Side-chain changes in a minibinder against ribosomal silencing factor RsfS

The site addressed here on ribosomal silencing factor RsfS from Natranaerobius mixes aromatic and aliphatic side chains with charged groups and exposed backbone, spread over strands, loops and a helical stretch. A binder must displace water from this surface while compensating the polar groups it covers. The starting design is a 73-residue minibinder that meets the site with two helices. All structures are computer models, and all binding effects are predicted from them rather than measured.

Target sequence: MQDSLQLAKNIAKKLDDKKGKDIVLLKVKDITLIADYFVIVTGTSTTHIQSLAENLISSLKEEDDFSPLHKEGLAEGNWILLDYDSVLVHIFLEDTREFYNLERLWGEAEEITL

Starting binder sequence: NEIEERIEEILRDYNRQIDKVVDHADEMLEEIEESGLSEEEFEEGLDMIDKFIDRMTFILPPKKKRLLLKLLQ

Co-folded model of the target and the binder:
């Protein structure tokens, strides 16, 4: 099992490979126990963000035999949440990301440069 | 004792995260109240805020349970 930072960076790379936009990695391990990192990404359409999620799930399953503990929002396709235990992945449509503004909610978190 | 202290830390963190979700929802509500939206746009904003609360509060109980189970194993 990868350490949590390596897992978060691997996830960010896989999302980038599939044309995810504006990828942000937040270090939250010092401010909450629910995860070590959040990965936040924007997709261009409902189909794109669903594809980002499905490709990520398949890739981590194939490479590391690692499936998410929880997944929410796949069918709706405007905000998808994937829970990889130490890393929470948020995949948004742009307008939805701007409205929820999770980056402000966890604004005290250090942003890790990718 | 050490185990009891760890349980209390997990429960305090859980409550803190619930409080953050509620506070953020209140901020989003204030923003749409102040935006001069039509009644339809305002109702849409409320639906989005409800979804935020639901999604964020849905993931927190399983996380707490998992942390507690790891401690007891």
């Amino acid at each position: 099992m990868q350490d949590s930072l390596q897992l978060a960076k691997n996830i960010a790379k896989k999302l980038d490979d599939k044309k995810g936009k504006d990828i942000v990695l937040l270090k939250v391990k010092d401010i909450t126990l629910i995860a070590d990192y959040f990965v936040i990404v924007t997709g261009t359409s409902t189909t794109h963000i669903q594809s980002l999620a499905e490709n990520l799930i398949s890739s981590l399953k194939e490479e590391d035999d690692f499936s998410p503990l929880h997944k929410e929002g796949l069918a709706e396709g405007n905000w998808i949440l994937l829970d990889y235990d130490s890393v929470l992945v948020h995949i948004f449509l742009e307008d939805t990301r701007e409205f929820y503004n999770l980056e402000r909610l966890w604004g005290e978190a250090e942003e890790i440069t990718l | 004792n050490e185990i009891e202290e760890r349980i209390e830390e997990i429960l305090r963190d859980y409550n803190r995260q619930i409080d953050k979700v509620v506070d953020h929802a209140d901020e989003m509500l204030e923003e749409i109240e102040e935006s001069g939206l039509s009644e339809e746009e305002f109702e849409e904003g409320l639906d989005m805020i409800d979804k935020f609360i639901d999604r964020m509060t849905f993931i927190l109980p399983p996380k707490k349970k998992r942390l507690l189970l790891k401690l007891l194993q």

Each step alters the baseline, meaning the best design so far.

The variant with Arg55 to Glu and Leu67 to Ile is predicted to bind more weakly than the starting design, which remains the baseline. On helix 2, Arg55 lies against target Glu72, Trp79 and Leu81, pairs with Glu76 and hydrogen-bonds to the Trp79 backbone. Glu55 retains only the packing against Glu72 and Trp79, and its charge probably suits this acidic neighborhood poorly. Ile67 also loses contact with target Leu33, so either substitution may be responsible.

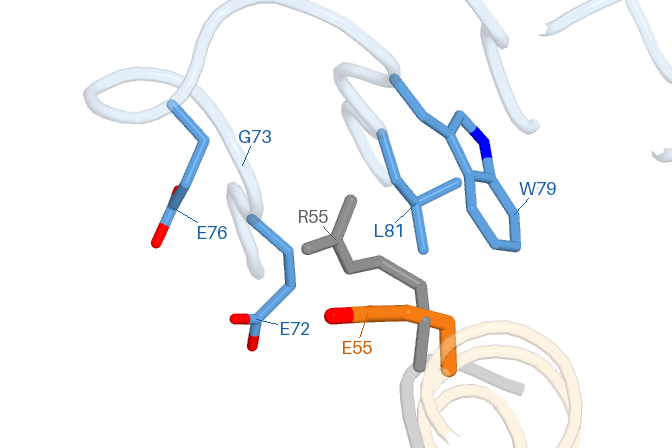
Arg55 to Glu, with the old side chain gray, the new one orange, and target residues including Glu72, Glu76, Trp79 and Leu81 blue. Here and below, any dashes link polar atoms that lie close in one sampled model; the description keeps to bonds found in a majority of the models.

His24 to Tyr with Ile53 to Val is predicted to benefit binding, and both enter the baseline. On helix 1, His24 hydrogen-bonds to the backbone of target Tyr100 and touches Leu105. The longer tyrosine keeps these contacts, adds hydrogen bonds to Arg104 and the Asn101 backbone, and rests against Tyr100 and Arg104. Binder position 53 has no lasting target contact in either form, making tyrosine the likelier contributor, although it is not tested alone.

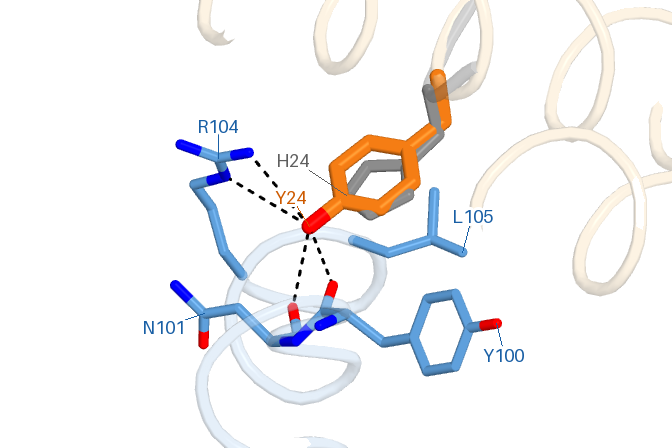
His24 to Tyr beside target Tyr100, Asn101, Arg104 and Leu105.

If we introduce Met48 to Lys and Phe58 to Leu on helix 2, we expect roughly steady binding, and the baseline stays. Lys48 preserves methionine's contacts with target Phe99 and Tyr100, plausibly through its hydrocarbon stem and unchanged backbone, but loses Thr96. Leu58 only grazes target Glu72, where phenylalanine rests more fully.

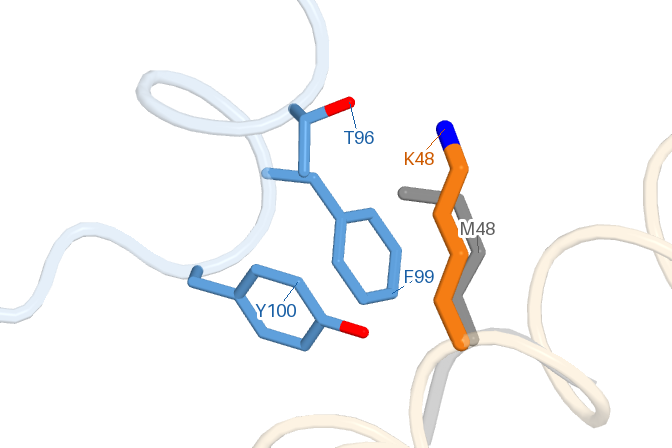
Met48 to Lys beside target Thr96, Phe99 and Tyr100.

Tyr24 to Met with Lys63 to Tyr is predicted to strongly disfavor complex formation and is dropped. Met24 touches only target Leu105 and makes none of tyrosine's hydrogen bonds. On helix 2, Tyr63 gives up lysine's salt bridge to target Asp83 and its bonds to the Ile34 and Asp85 backbones. Binder Lys64 takes over some of these, but Arg66 and Lys70 lose their bridges to target Asp85.

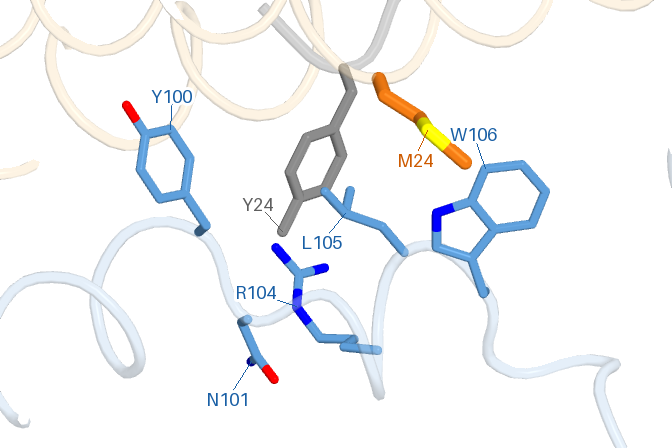
Tyr24 to Met beside target Tyr100, Asn101, Arg104 and Leu105.

The variant with Ile49 to Ala and Arg55 to Pro is expected to bind far more weakly and is discarded. It cannot be placed reliably on the target, so its contacts are unknown. Proline may distort helix 2, while alanine may be too short to reach target Phe99 as Ile49 does.

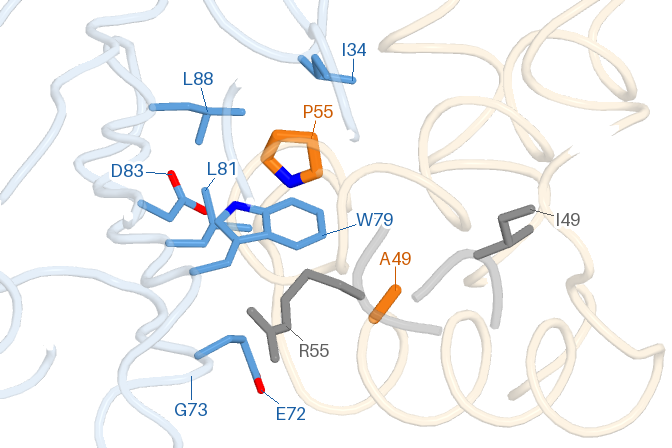
Arg55 to Pro and Ile49 to Ala, overlaid on the baseline pose, with target Glu72, Trp79 and Leu81.

Lys20 to Arg with Glu27 to Leu is likely beneficial for modelled binding, and both helix 1 substitutions are carried forward. Like lysine, Arg20 pairs with target Glu108, bonds to the Leu105 backbone and lies along Leu105 and Trp106. Leu27 brushes target Arg104, whereas Glu27 has no persistent contact. These small differences do not explain the gain.

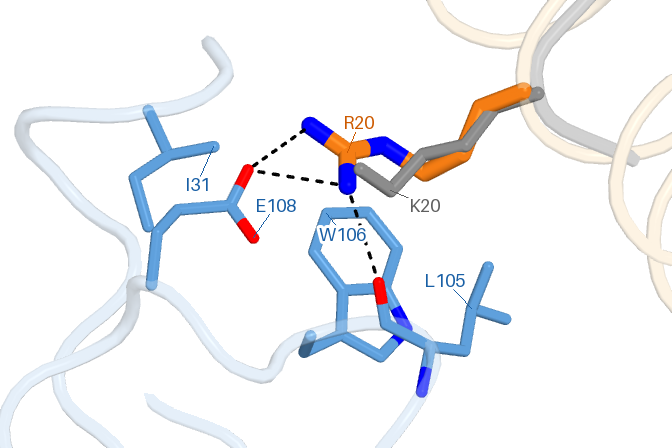
Lys20 to Arg beside target Leu105, Trp106 and Glu108.

With Glu9 to Ile and Lys63 to Ala, we expect looser binding, so neither is kept. On helix 1, Ile9 has less contact with target Leu33 than glutamate does. Ala63 still touches target Ile34 but loses lysine's backbone hydrogen bonds and its salt bridges to Asp83 and Asp85. A new bridge from binder Arg66 to target Asp83 apparently does not compensate.

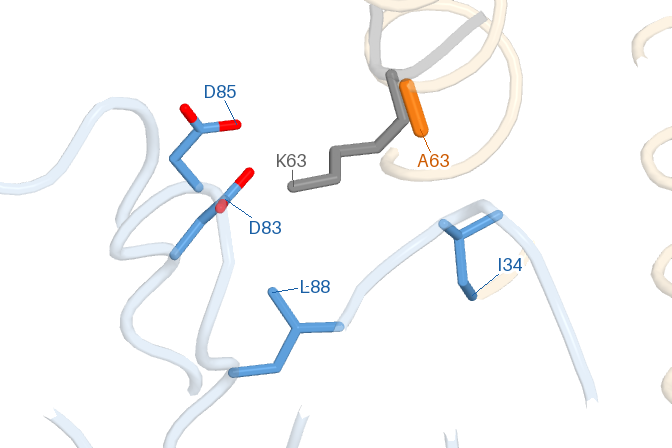
Lys63 to Ala beside target Ile34, Asp83 and Asp85.

Phe58 to Lys with Leu67 to Lys likely leaves complex formation about the same, and the baseline stands. Lys58 only skims target His70 and Glu72, whereas phenylalanine lies against Glu72. Lys67 keeps leucine's contact with target Leu33 and adds a hydrogen bond to its backbone. Small gains and losses may cancel.

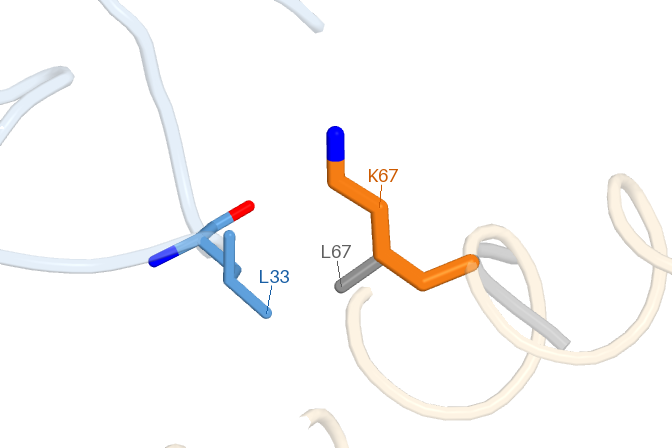
Leu67 to Lys beside target Leu33.

The variant with Arg16 to Asp and Tyr24 to Leu is predicted to bind far more weakly and is set aside. Leu24 still lies against target Arg104 and Leu105 but cannot supply tyrosine's hydrogen bonds, suggesting that nonpolar bulk is insufficient here. Asp16, also on helix 1, loses a marginal contact with target Ile31 and reverses a charge, which may contribute.

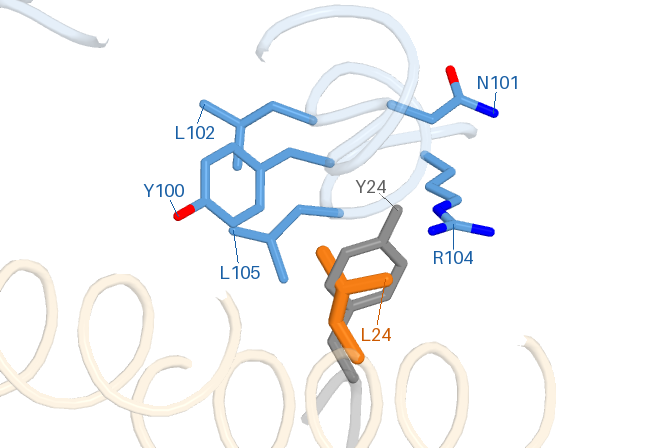
Tyr24 to Leu beside target Tyr100, Asn101, Arg104 and Leu105.

Arg55 to Met with Leu60 to Ile is predicted to benefit binding, and both join the baseline. Met55 keeps arginine's packing against target Glu72, Trp79 and Leu81 without the Glu76 salt bridge or the backbone hydrogen bond. Covering these strand residues may therefore matter more than positive charge, consistent with Glu55 losing Leu81 earlier. Ile60 has less contact with target Ile34 than leucine does, while binder Ile59 gains target Leu88, so repacking may also help.

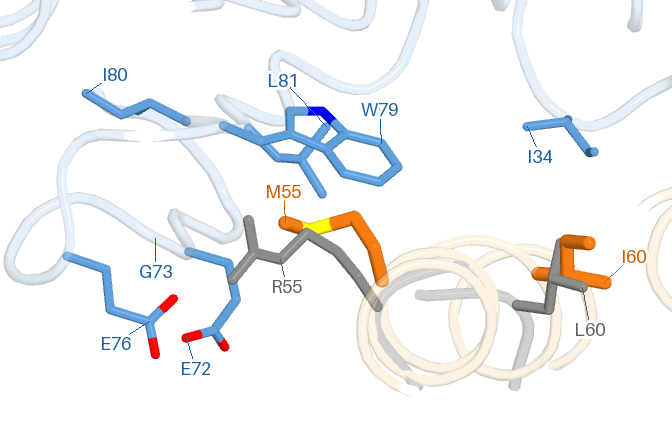
Arg55 to Met and Leu60 to Ile beside target Ile34, Glu72, Trp79 and Leu81.

If we introduce Gly45 to Lys and Lys63 to Ala, we expect much looser binding, and the pair is dropped. On helix 2, Lys45 leans on target Phe99, which glycine scarcely reaches. Ala63 retains target Ile34 but loses Leu33 and both polar links to Asp85. This again suggests a role for Lys63, although a cost from Lys45 cannot be excluded.

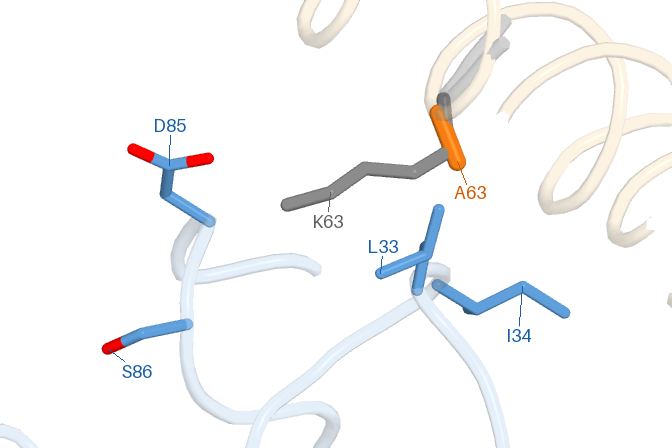
Lys63 to Ala beside target Leu33, Ile34 and Asp85.

Ile59 to Glu with Lys70 to Arg likely disfavors complex formation by a wide margin and is not kept. On helix 2, Ile59 sits among target Ile34, Leu81 and Leu88. Glu59 retains only Leu81 of these and brings its negative charge close to target Asp83. Arg70 preserves the bridge to target Asp85, so lost nonpolar packing and repulsion at Glu59 are the more plausible causes.

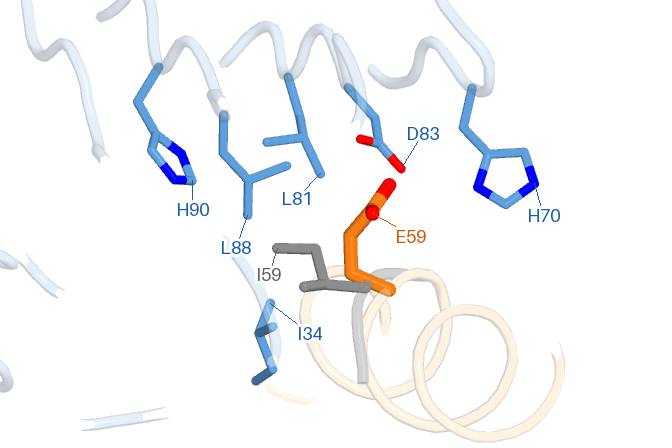
Ile59 to Glu beside target Ile34, Leu81, Asp83 and Leu88.

The variant with Tyr24 to Arg and Phe58 to Trp is expected to bind far more weakly than the baseline, which is retained. Arg24 bonds to the backbones of target Phe99 and Tyr100 but loses Asn101 and Arg104. Binder Glu31 also loses its bridge to target Arg104, which the added positive charge may displace. Trp58 touches target His70 and Glu72 just as phenylalanine does.

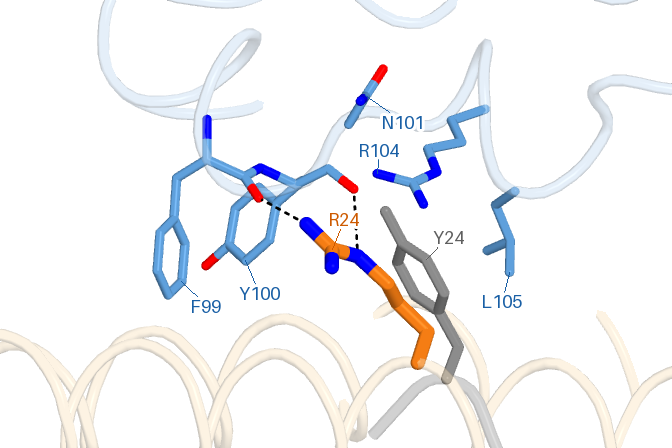
Tyr24 to Arg beside target Phe99, Tyr100, Asn101 and Arg104.

Phe52 to Leu with Ile59 to Glu is predicted to be highly detrimental to binding and is discarded. In the baseline, Phe52 on helix 2 meets target Trp79, Tyr100 and Leu105. The variant yields no dependable model of the complex, so a penalty for placing charge at binder position 59 can only be inferred.

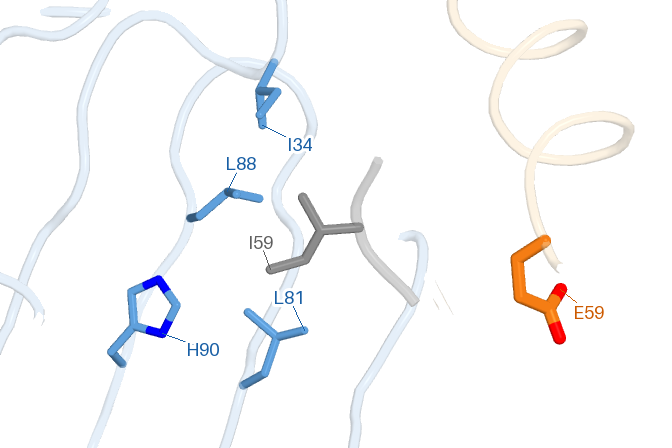
Ile59 to Glu, overlaid on the baseline pose, with target Ile34, Leu81, Leu88 and His90.

With Phe52 to Leu and Lys70 to Arg, we expect about steady binding, and the baseline is unchanged. Leu52 keeps target Trp79 and Tyr100 but loses Leu105, while Arg70 still pairs with target Asp85. Tolerance of this combination points to Glu59 as the main liability in the earlier variants containing either substitution.

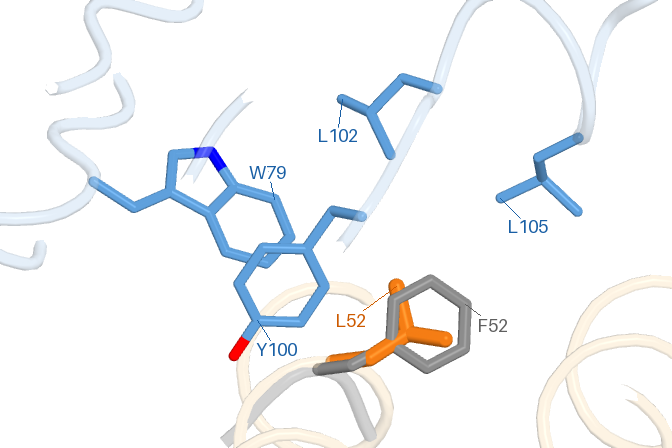
Phe52 to Leu beside target Trp79, Tyr100, Leu102 and Leu105.

Gly45 to Lys with Met56 to Glu is predicted to sharply disfavor complex formation and is dropped. Lys45 again reaches target Phe99. On helix 2, Met56 rests on target Trp79, whereas Glu56 makes only glancing contact with Trp79, His90 and Leu102. Partly burying a carboxylate there is probably costly, but the two substitutions are not separated.

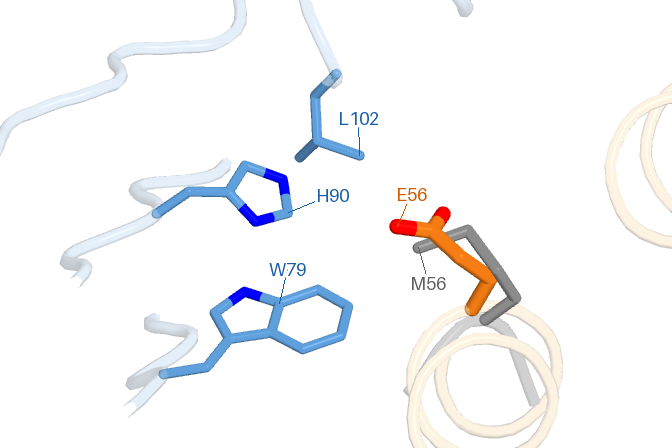
Met56 to Glu beside target Trp79, His90 and Leu102.

The variant with Ile59 to Glu and Lys63 to Ala is expected to bind far more weakly and is not adopted. Glu59 loses target Ile34 and hardly reaches Leu81 and Leu88, while Ala63 gives up Leu33 and Asp85. Helix 2 thus appears to lose nonpolar and polar anchors on adjacent turns.

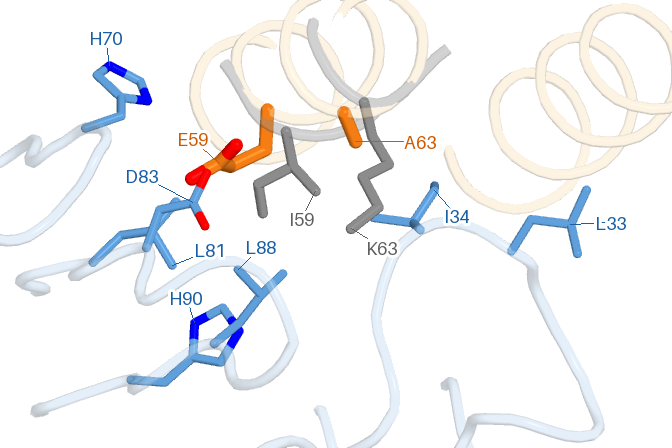
Ile59 to Glu and Lys63 to Ala beside target Leu33, Ile34, Leu81 and Leu88.

The best design overall carries Lys20 to Arg, His24 to Tyr, Glu27 to Leu, Ile53 to Val, Arg55 to Met and Leu60 to Ile. It is predicted to bind far better than the starting design, and its interface is modelled with confidence.

Final binder sequence: NEIEERIEEILRDYNRQIDRVVDYADLMLEEIEESGLSEEEFEEGLDMIDKFVDMMTFIIPPKKKRLLLKLLQ

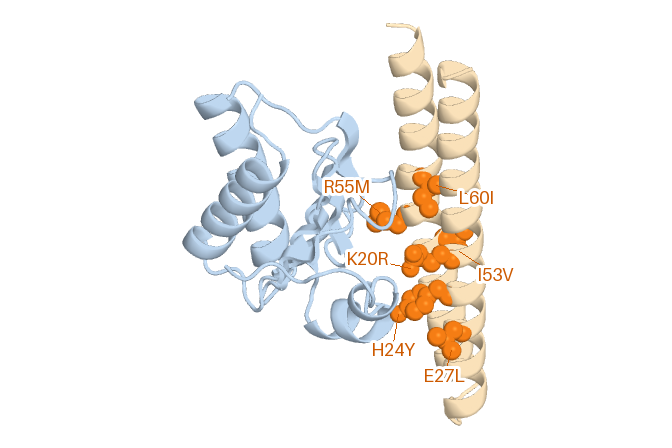
The final complex, with the target pale blue, the binder pale orange and side chains that differ from the start as orange spheres.

The predictions favor a nonpolar center flanked by polar anchors. On helix 1, they prefer Tyr24, which both packs and hydrogen-bonds along target residues 100 to 105. It is accompanied by binder Arg20 at target Glu108, and by binder Asp13 and Gln17, neither of them varied, at target Thr32. On helix 2, they favor hydrophobic side chains at positions 52, 55, 56 and 59 over target Trp79, Leu81 and their neighbors, followed by Lys63 and other basic residues facing target Asp83 and Asp85. Binder positions 48 and 58 appear more permissive. Although every substitution is assessed in a pair, the predictions argue against glutamate at binder positions 55, 56 or 59, proline within helix 2, and replacement of Tyr24 or Lys63.